Target, a bacterial BolA family transcriptional regulator: MASKKLKQKIYDSLKSGYFSETTDLVDVSDGFDDLVHVVIVSRKFDGKLARERHNLIWSELTKQLSNEEWGHVSLSIGASPEDVKTL

Starting design, a 90-residue minibinder: MEEIIRFAARSLEQYIVKHGEDLSPEEIFEKVIKAVAEEEGISEEKARKIVKFVVREVSEFWEINRPDDEPPRAYYEKLNEIVEVVEAEQ

The target site comprised a β-sheet and its flanking helices. The sheet presented hydrophobic Val39, Leu75 and Ile77, along with a more polar stretch from Asp27 to Gly31, while a helix supplied Arg51, His54 and Trp58. The binder met this surface with helices 1 and 3.

All structures and binding effects described here were computed, not measured in a laboratory. Each mutant was made from the template, the best design at that point. Below, residues belong to the binder unless identified as the target's.

## Mutant 1

The substitutions were Ala9→Ile, Ser11→Ala and Val17→Ile in helix 1, and Phe61→Trp in helix 3. Ala9 had touched target Leu75, Val17 target Phe32, and Phe61 target His54, Trp58 and Ser74; Ser11 had no stable contact. The mutant was predicted to bind far better than the starting design and became the template.

Ile9 additionally reached target His37 and Ile77, Ile17 stayed on target Phe32, and Ala11 remained off the interface. Trp61 lay along target Ser74 to Ser76 and hydrogen-bonded to the latter, although Glu13 lost its hydrogen bonds. Fuller coverage of the sheet probably helped, but no single substitution could be credited.

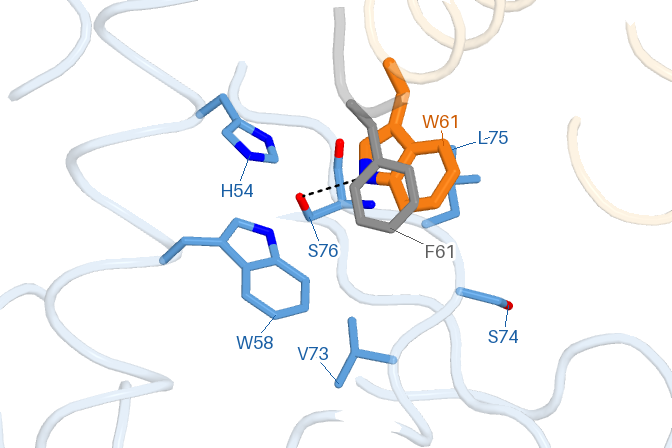
Phe61→Trp (old side chain gray, new orange) with target His54, Trp58 and Val73 to Ser76 (blue). The close-ups each come from a single predicted structure, whose polar contacts are dashed; the text counts only contacts that most of the models share.

## Mutant 2

Asn65→Phe replaced a loop residue just past helix 3 that had grazed target His54. This mutant was expected to bind far more weakly than the template.

Phe65 packed against target His54 and Trp58, while Ile64 lost contact with that histidine and Trp61 gained it. These contacts did not explain so large a decline.

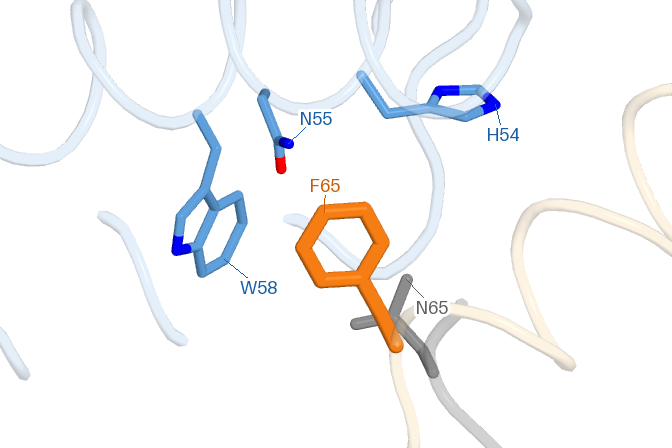
Asn65→Phe with target His54, Asn55 and Trp58.

## Mutant 3

Glu2→Gln and Glu13→Ser in helix 1 accompanied Ile50→Tyr and Phe53→Lys in helix 3. Glu2 had contacted target Leu25 and Asp27, Glu13 target Phe32, Ile50 target Leu87, and Phe53 target Asp83 and Leu87. Together, the substitutions were predicted to render binding far weaker.

The binder shifted. Gln2 met target Leu25, Val41 and Pro81, and Ser13 only brushed target His37 and Leu75. Tyr50 and Lys53 both reached target Val84, but Lys53 missed target Leu87. Shortening residue 13 and replacing an aromatic ring with a charge may have unseated the helices.

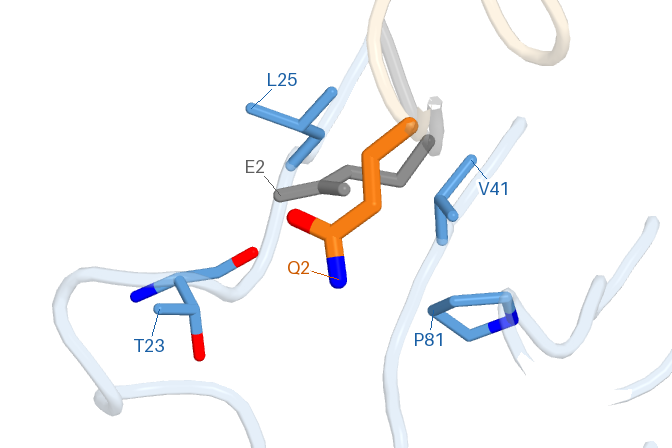
Glu2→Gln with target Thr23, Leu25, Val41 and Pro81, the old binder overlaid on the new pose.

## Mutant 4

This mutant combined Arg10→His and Glu13→Lys in helix 1 with Lys46→Leu and Glu57→Val in helix 3. Arg10 had hydrogen-bonded to the target backbone at Asp30 and Gly31. Glu13 had rested on target Phe32 and Glu57 on target Ile77, while Lys46 had grazed target Leu87. In the predictions, the mutant performed far worse than the template.

No reliable pose emerged. Histidine may have been too short to replace arginine's backbone bonds, but its effect was not isolated.

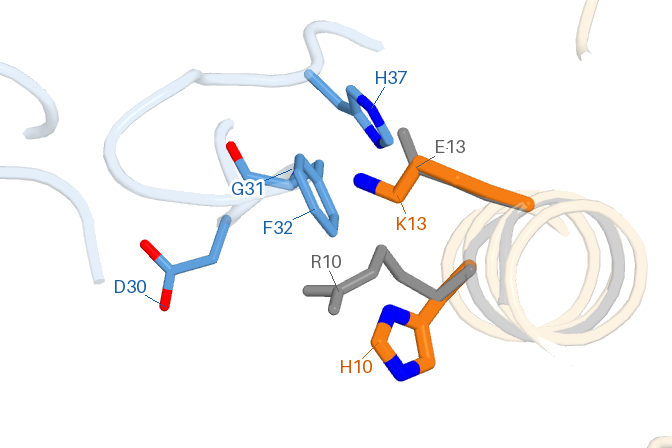
Glu13→Lys and Arg10→His with target Asp30, Gly31, Phe32 and His37, the mutant overlaid on the earlier pose.

## Mutant 5

Arg6→Trp and Ile17→Val both lay in helix 1. Arg6 had formed a salt bridge with target Asp27 and touched target Ser29; Ile17 had contacted target Phe32. All told, computed binding was far weaker.

The binder could not be placed with confidence. Because the starting design had tolerated Val17, the likelier cause was a bulky, neutral ring replacing the positive charge beside target Asp27.

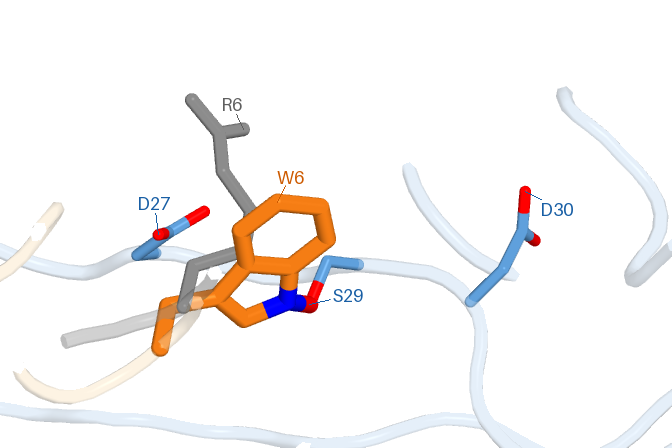
Arg6→Trp with target Asp27, Ser29 and Asp30.

## Mutant 6

Lys46→Arg and Trp61→Tyr altered helix 3, where Lys46 had brushed target Leu87 and Trp61 had covered target Ser74 to Ser76. Predicted engagement of the target intensified, and both substitutions entered the template.

Arg46 remained peripheral. Tyr61 kept the strand contacts, added target His54, and hydrogen-bonded to the backbone of target Ser74 instead of to target Ser76. Glu13 regained its bond to target His37. Tyrosine's ring and hydroxyl plausibly suited this junction of helix and strand, though Arg46 may have contributed.

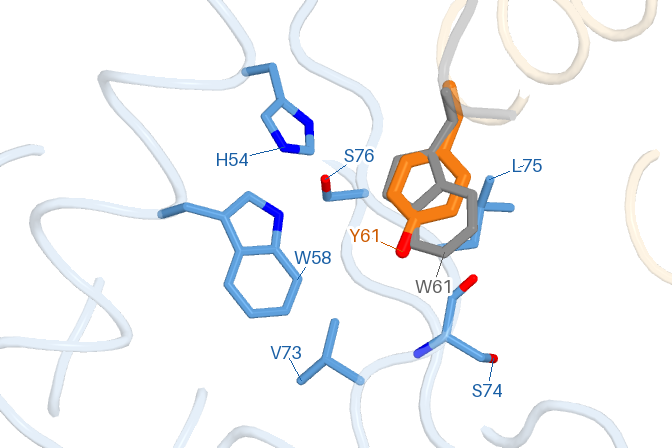
Trp61→Tyr with target His54, Trp58 and Val73 to Ser76.

## Mutant 7

Tyr61→Trp was paired with Asn65→Phe. Tyr61 had spanned target His54 and Ser74 to Ser76, and Asn65 had lightly touched the same histidine. The result was far worse predicted binding.

Both new rings packed against target His54 and Trp58, and Trp61 preserved the backbone bond to target Ser74. The contacts offered no explanation, but the decline echoed the earlier Phe65 mutant.

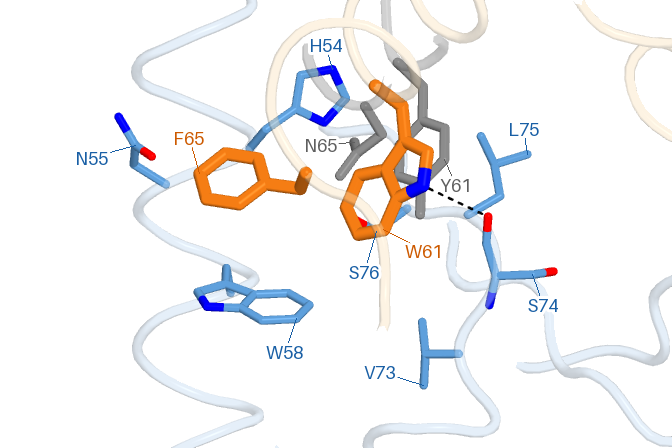
Tyr61→Trp and Asn65→Phe with target His54, Asn55, Trp58 and Val73 to Ser76.

## Mutant 8

The substitutions were Arg10→Glu, Glu13→Gln, Arg46→Lys and Phe53→Gly. In helix 1, Arg10 had bonded to the backbone of target Asp30, and Glu13 to target His37. In helix 3, Phe53 had rested on target Leu87, which Arg46 grazed. The mutant was expected to bind far more weakly than the template.

No dependable pose was obtained. Glu10 may have been repelled by target Asp30, and glycine, which lacks a side chain, may have cost both packing and helix stability.

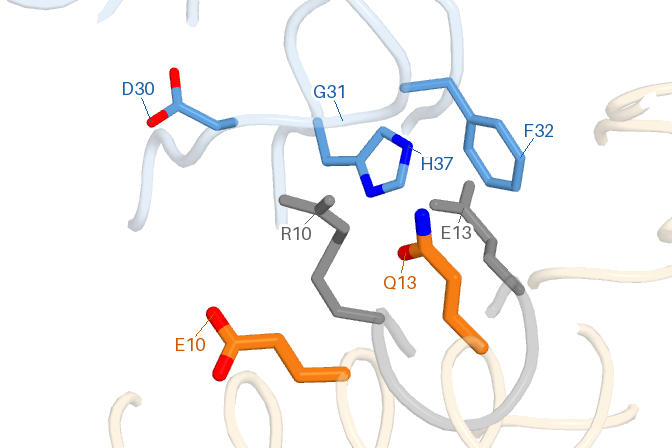
Glu13→Gln and Arg10→Glu with target Asp30, Gly31, Phe32 and His37.

## Mutant 9

Arg6→Lys and Gln14→Leu in helix 1 joined Arg46→Phe and Ile64→Gln in helix 3. Arg6 had paired with target Asp27, and Ile64 had contacted target Arg51 and His54. Gln14 and Arg46 had skimmed target Phe32 and Leu87, respectively. The set rendered the binder far less potent in modelled binding.

Lys6 retained the salt bridge and Phe46 settled on target Leu87, but Leu14 made no stable contact and Gln64 lost target His54. Reduced hydrophobic packing at position 64 was one possible cause.

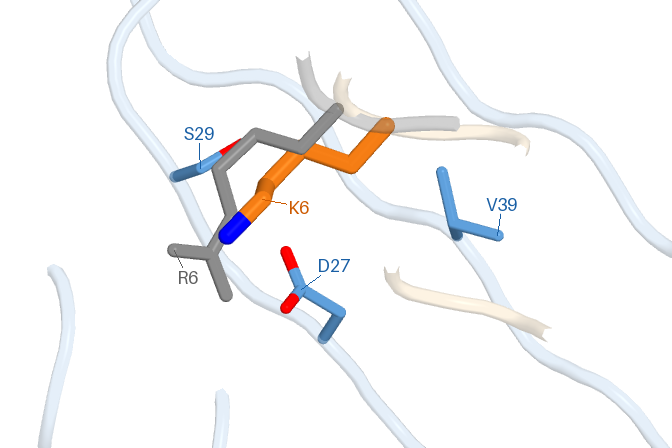
Arg6→Lys with target Asp27, Ser29 and Val39.

## Mutant 10

Tyr61→Trp was combined with Glu70→Leu. Tyr61 had linked target His54 and Ser74 to Ser76, whereas Glu70, in a loop, had no lasting contact. This form was predicted to perform far worse than the template.

Trp61 bonded to target Ser76 but lost target His54 and the backbone bond to target Ser74; Leu70 reached target Leu35. The result fitted a preference for tyrosine, although removing the loop's charge could also have mattered.

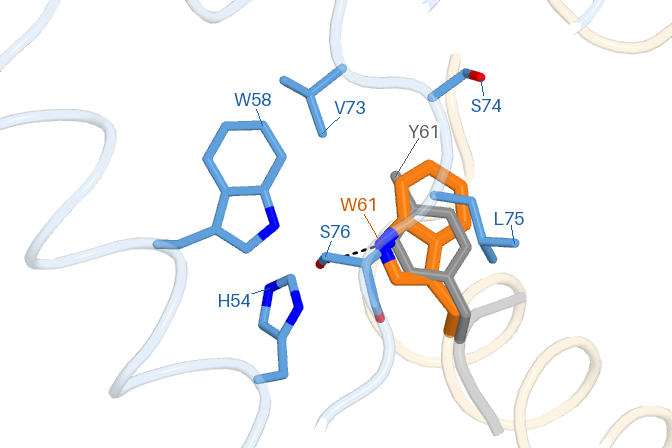
Tyr61→Trp with target His54, Trp58 and Val73 to Ser76.

## Mutant 11

Asn65→Phe and Glu70→Leu changed loop residues, of which only Asn65 had touched the target, lightly at its His54. Overall, the mutant was predicted to bind far more weakly.

Phe65 lay against target His54, Leu70 skimmed target Leu35, and Glu57 gained a salt bridge with target Arg53. However, Tyr61 lost its backbone bond to target Ser74. The more hydrophobic loop may have disturbed the adjoining helix end.

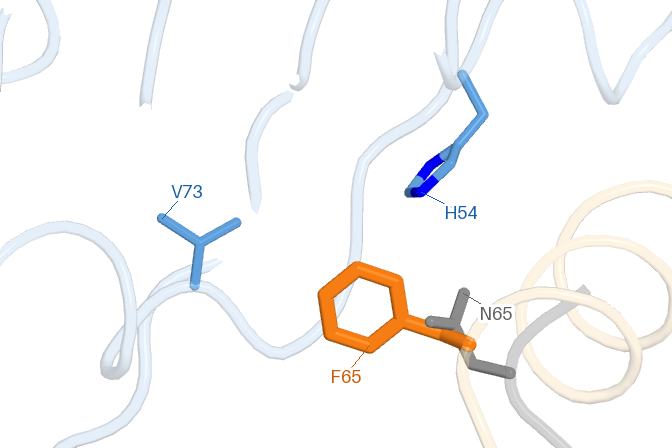
Asn65→Phe with target His54 and Val73.

## Mutant 12

Ile5→Leu in helix 1 accompanied Ile64→Gln in helix 3. Ile5 had grazed target Val39, and Ile64 had packed against target Arg51 and His54. Predicted engagement waned.

Leu5 made only marginal contacts. Gln64 hydrogen-bonded to the backbone of target Arg51, but both it and Tyr61 lost target His54, and Tyr61 also lost its backbone bond. New polar contacts, including some from Glu13, apparently did not compensate, though neither substitution was tested alone.

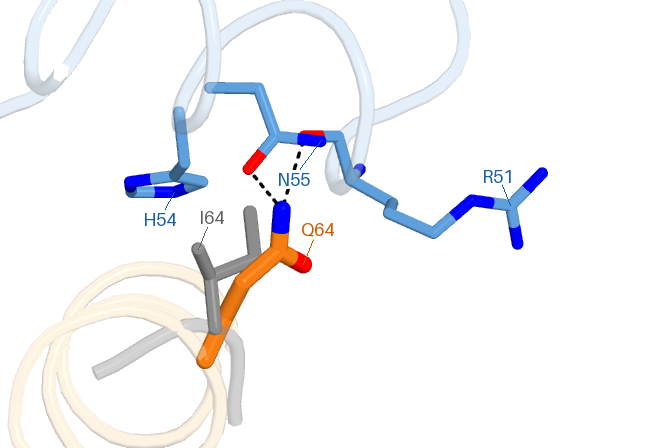
Ile64→Gln with target Arg51, His54 and Asn55, the old binder overlaid on the new pose.

## Mutant 13

Asn65→Phe was made alone in the Tyr61 template, where Asn65 had brushed target His54. The prediction was for far worse binding.

Phe65 contacted target His54 and Trp58, and Glu13 lost its bond to target His37. The substitution was thus unfavorable by itself in both templates despite added packing. Asparagine may have supported a turn after helix 3 that phenylalanine suited poorly, although the contacts could not establish this.

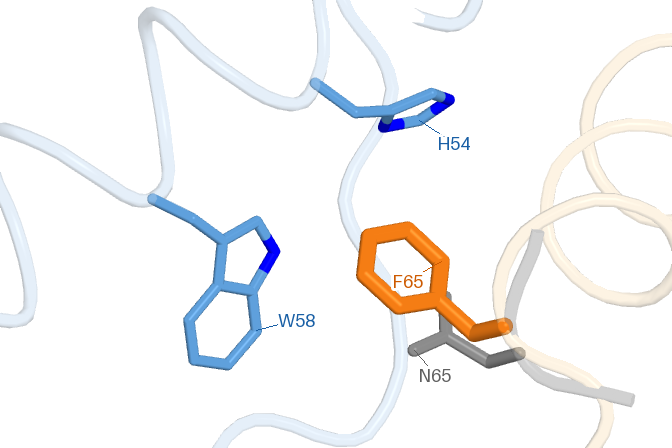
Asn65→Phe with target His54 and Trp58.

## Mutant 14

Glu2→Ile replaced a residue at the start of helix 1 that had lain against target Asp27. The mutant was expected to bind more tightly and became the template.

Ile2 contacted target Leu25 and Val39 as well as target Asp27. The branched hydrophobic side chain probably covered this part of the sheet better, while removing a negative charge from beside the aspartate.

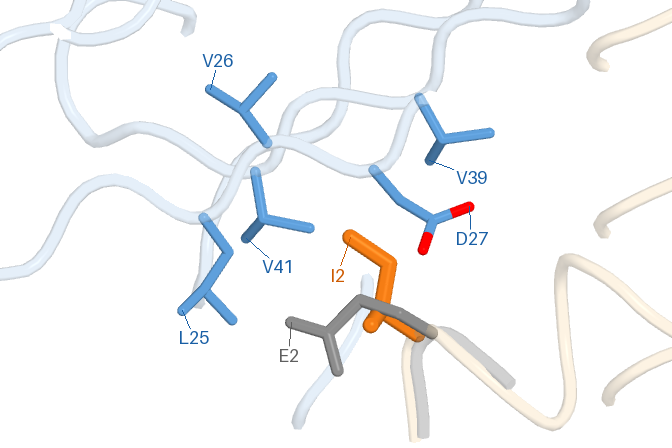
Glu2→Ile with target Leu25, Val26, Asp27, Val39 and Val41.

## Mutant 15

Tyr61→Trp and Asn65→Phe were made in the Ile2 template. Tyr61 had contacted target His54 and Ser74 to Ser76, and Asn65 had grazed that histidine. The pair was predicted to leave the binder far less potent.

The binder moved, with both rings meeting target Trp58. Trp61 bonded to the backbone of target Val73 and Phe65 reached target Trp70, while Arg10 lost target Gly31 and Ile50 lost target Leu87. Accommodating the rings may have pulled distant contacts apart.

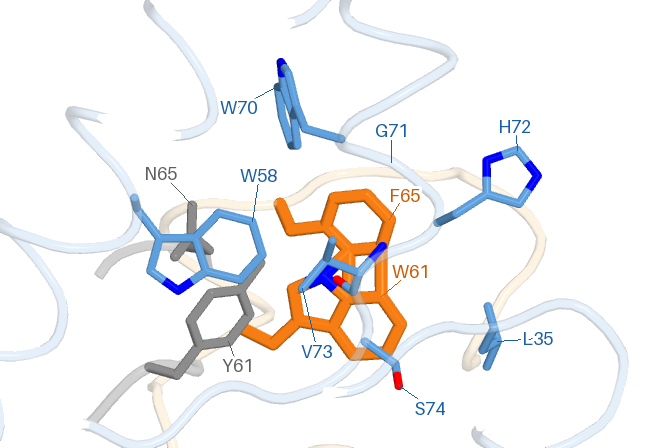
Tyr61→Trp and Asn65→Phe with target Leu35, Trp58 and Trp70 to Ser74, the old binder overlaid on the new pose.

## Mutant 16

Arg6→Glu reversed the charge of a helix 1 residue that had paired with target Asp27 and touched target Ser29. In modelled binding, this form performed worse than the template.

Glu6 hydrogen-bonded to target Ser29 and His37 but sat close to negatively charged target Asp27, and Arg10 lost target Gly31. Exchanging a salt bridge for repulsion likely outweighed the new bonds.

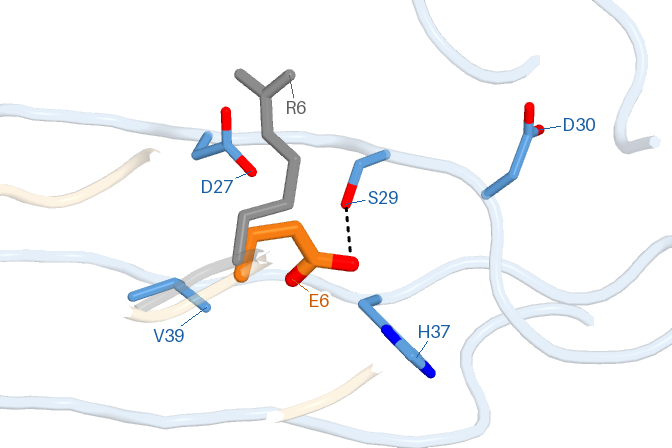
Arg6→Glu with target Asp27, Ser29, Asp30, His37 and Val39.

## Final design and target preferences

The best design was mutant 14: MIEIIRFAIRALEQYIIKHGEDLSPEEIFEKVIKAVAEEEGISEERARKIVKFVVREVSEYWEINRPDDEPPRAYYEKLNEIVEVVEAEQ

It carried Glu2→Ile, Ala9→Ile, Ser11→Ala, Val17→Ile, Lys46→Arg and Phe61→Tyr. Its interface was modelled confidently, and its predicted binding was far better than that of the starting design.

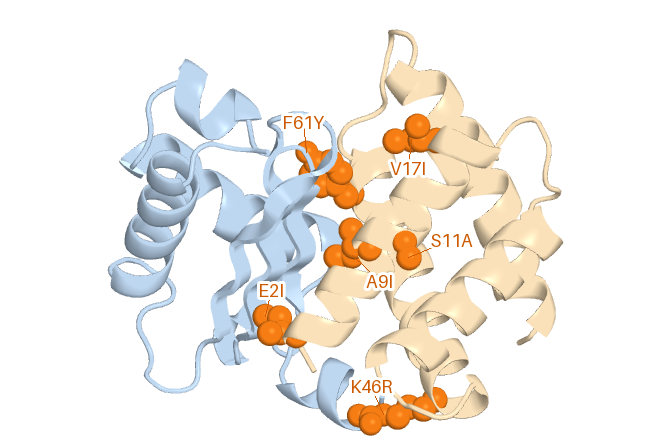
The final complex, with the target pale blue, the binder pale orange and side chains differing from the start as orange spheres.

Along helix 1, the predictions favored branched hydrophobic residues over the sheet: Ile2 on target Leu25 and Val39, Ile9 on target His37, Leu75 and Ile77, and Ile17 on target Phe32. Only Ile2 was tested alone. The target's acidic stretch appeared to suit positive side chains, with Arg6 pairing with target Asp27 and Arg10 bonding to the target backbone at Asp30 and Gly31.

Along helix 3, the favored designs placed tyrosine at 61, packing against target His54 and bonding to the backbone of target Ser74. They kept hydrophobic Ile64 against target Arg51 and His54, Ile50 and Phe53 against target Leu87, and small, polar Asn65 in the following loop.

The predictions most clearly disfavored phenylalanine at 65 and glutamate at 6, even though both made new contacts. Combined substitutions also argued, less directly, against glutamine at 64, a return to tryptophan at 61, and replacing Arg10, Glu13 or Phe53.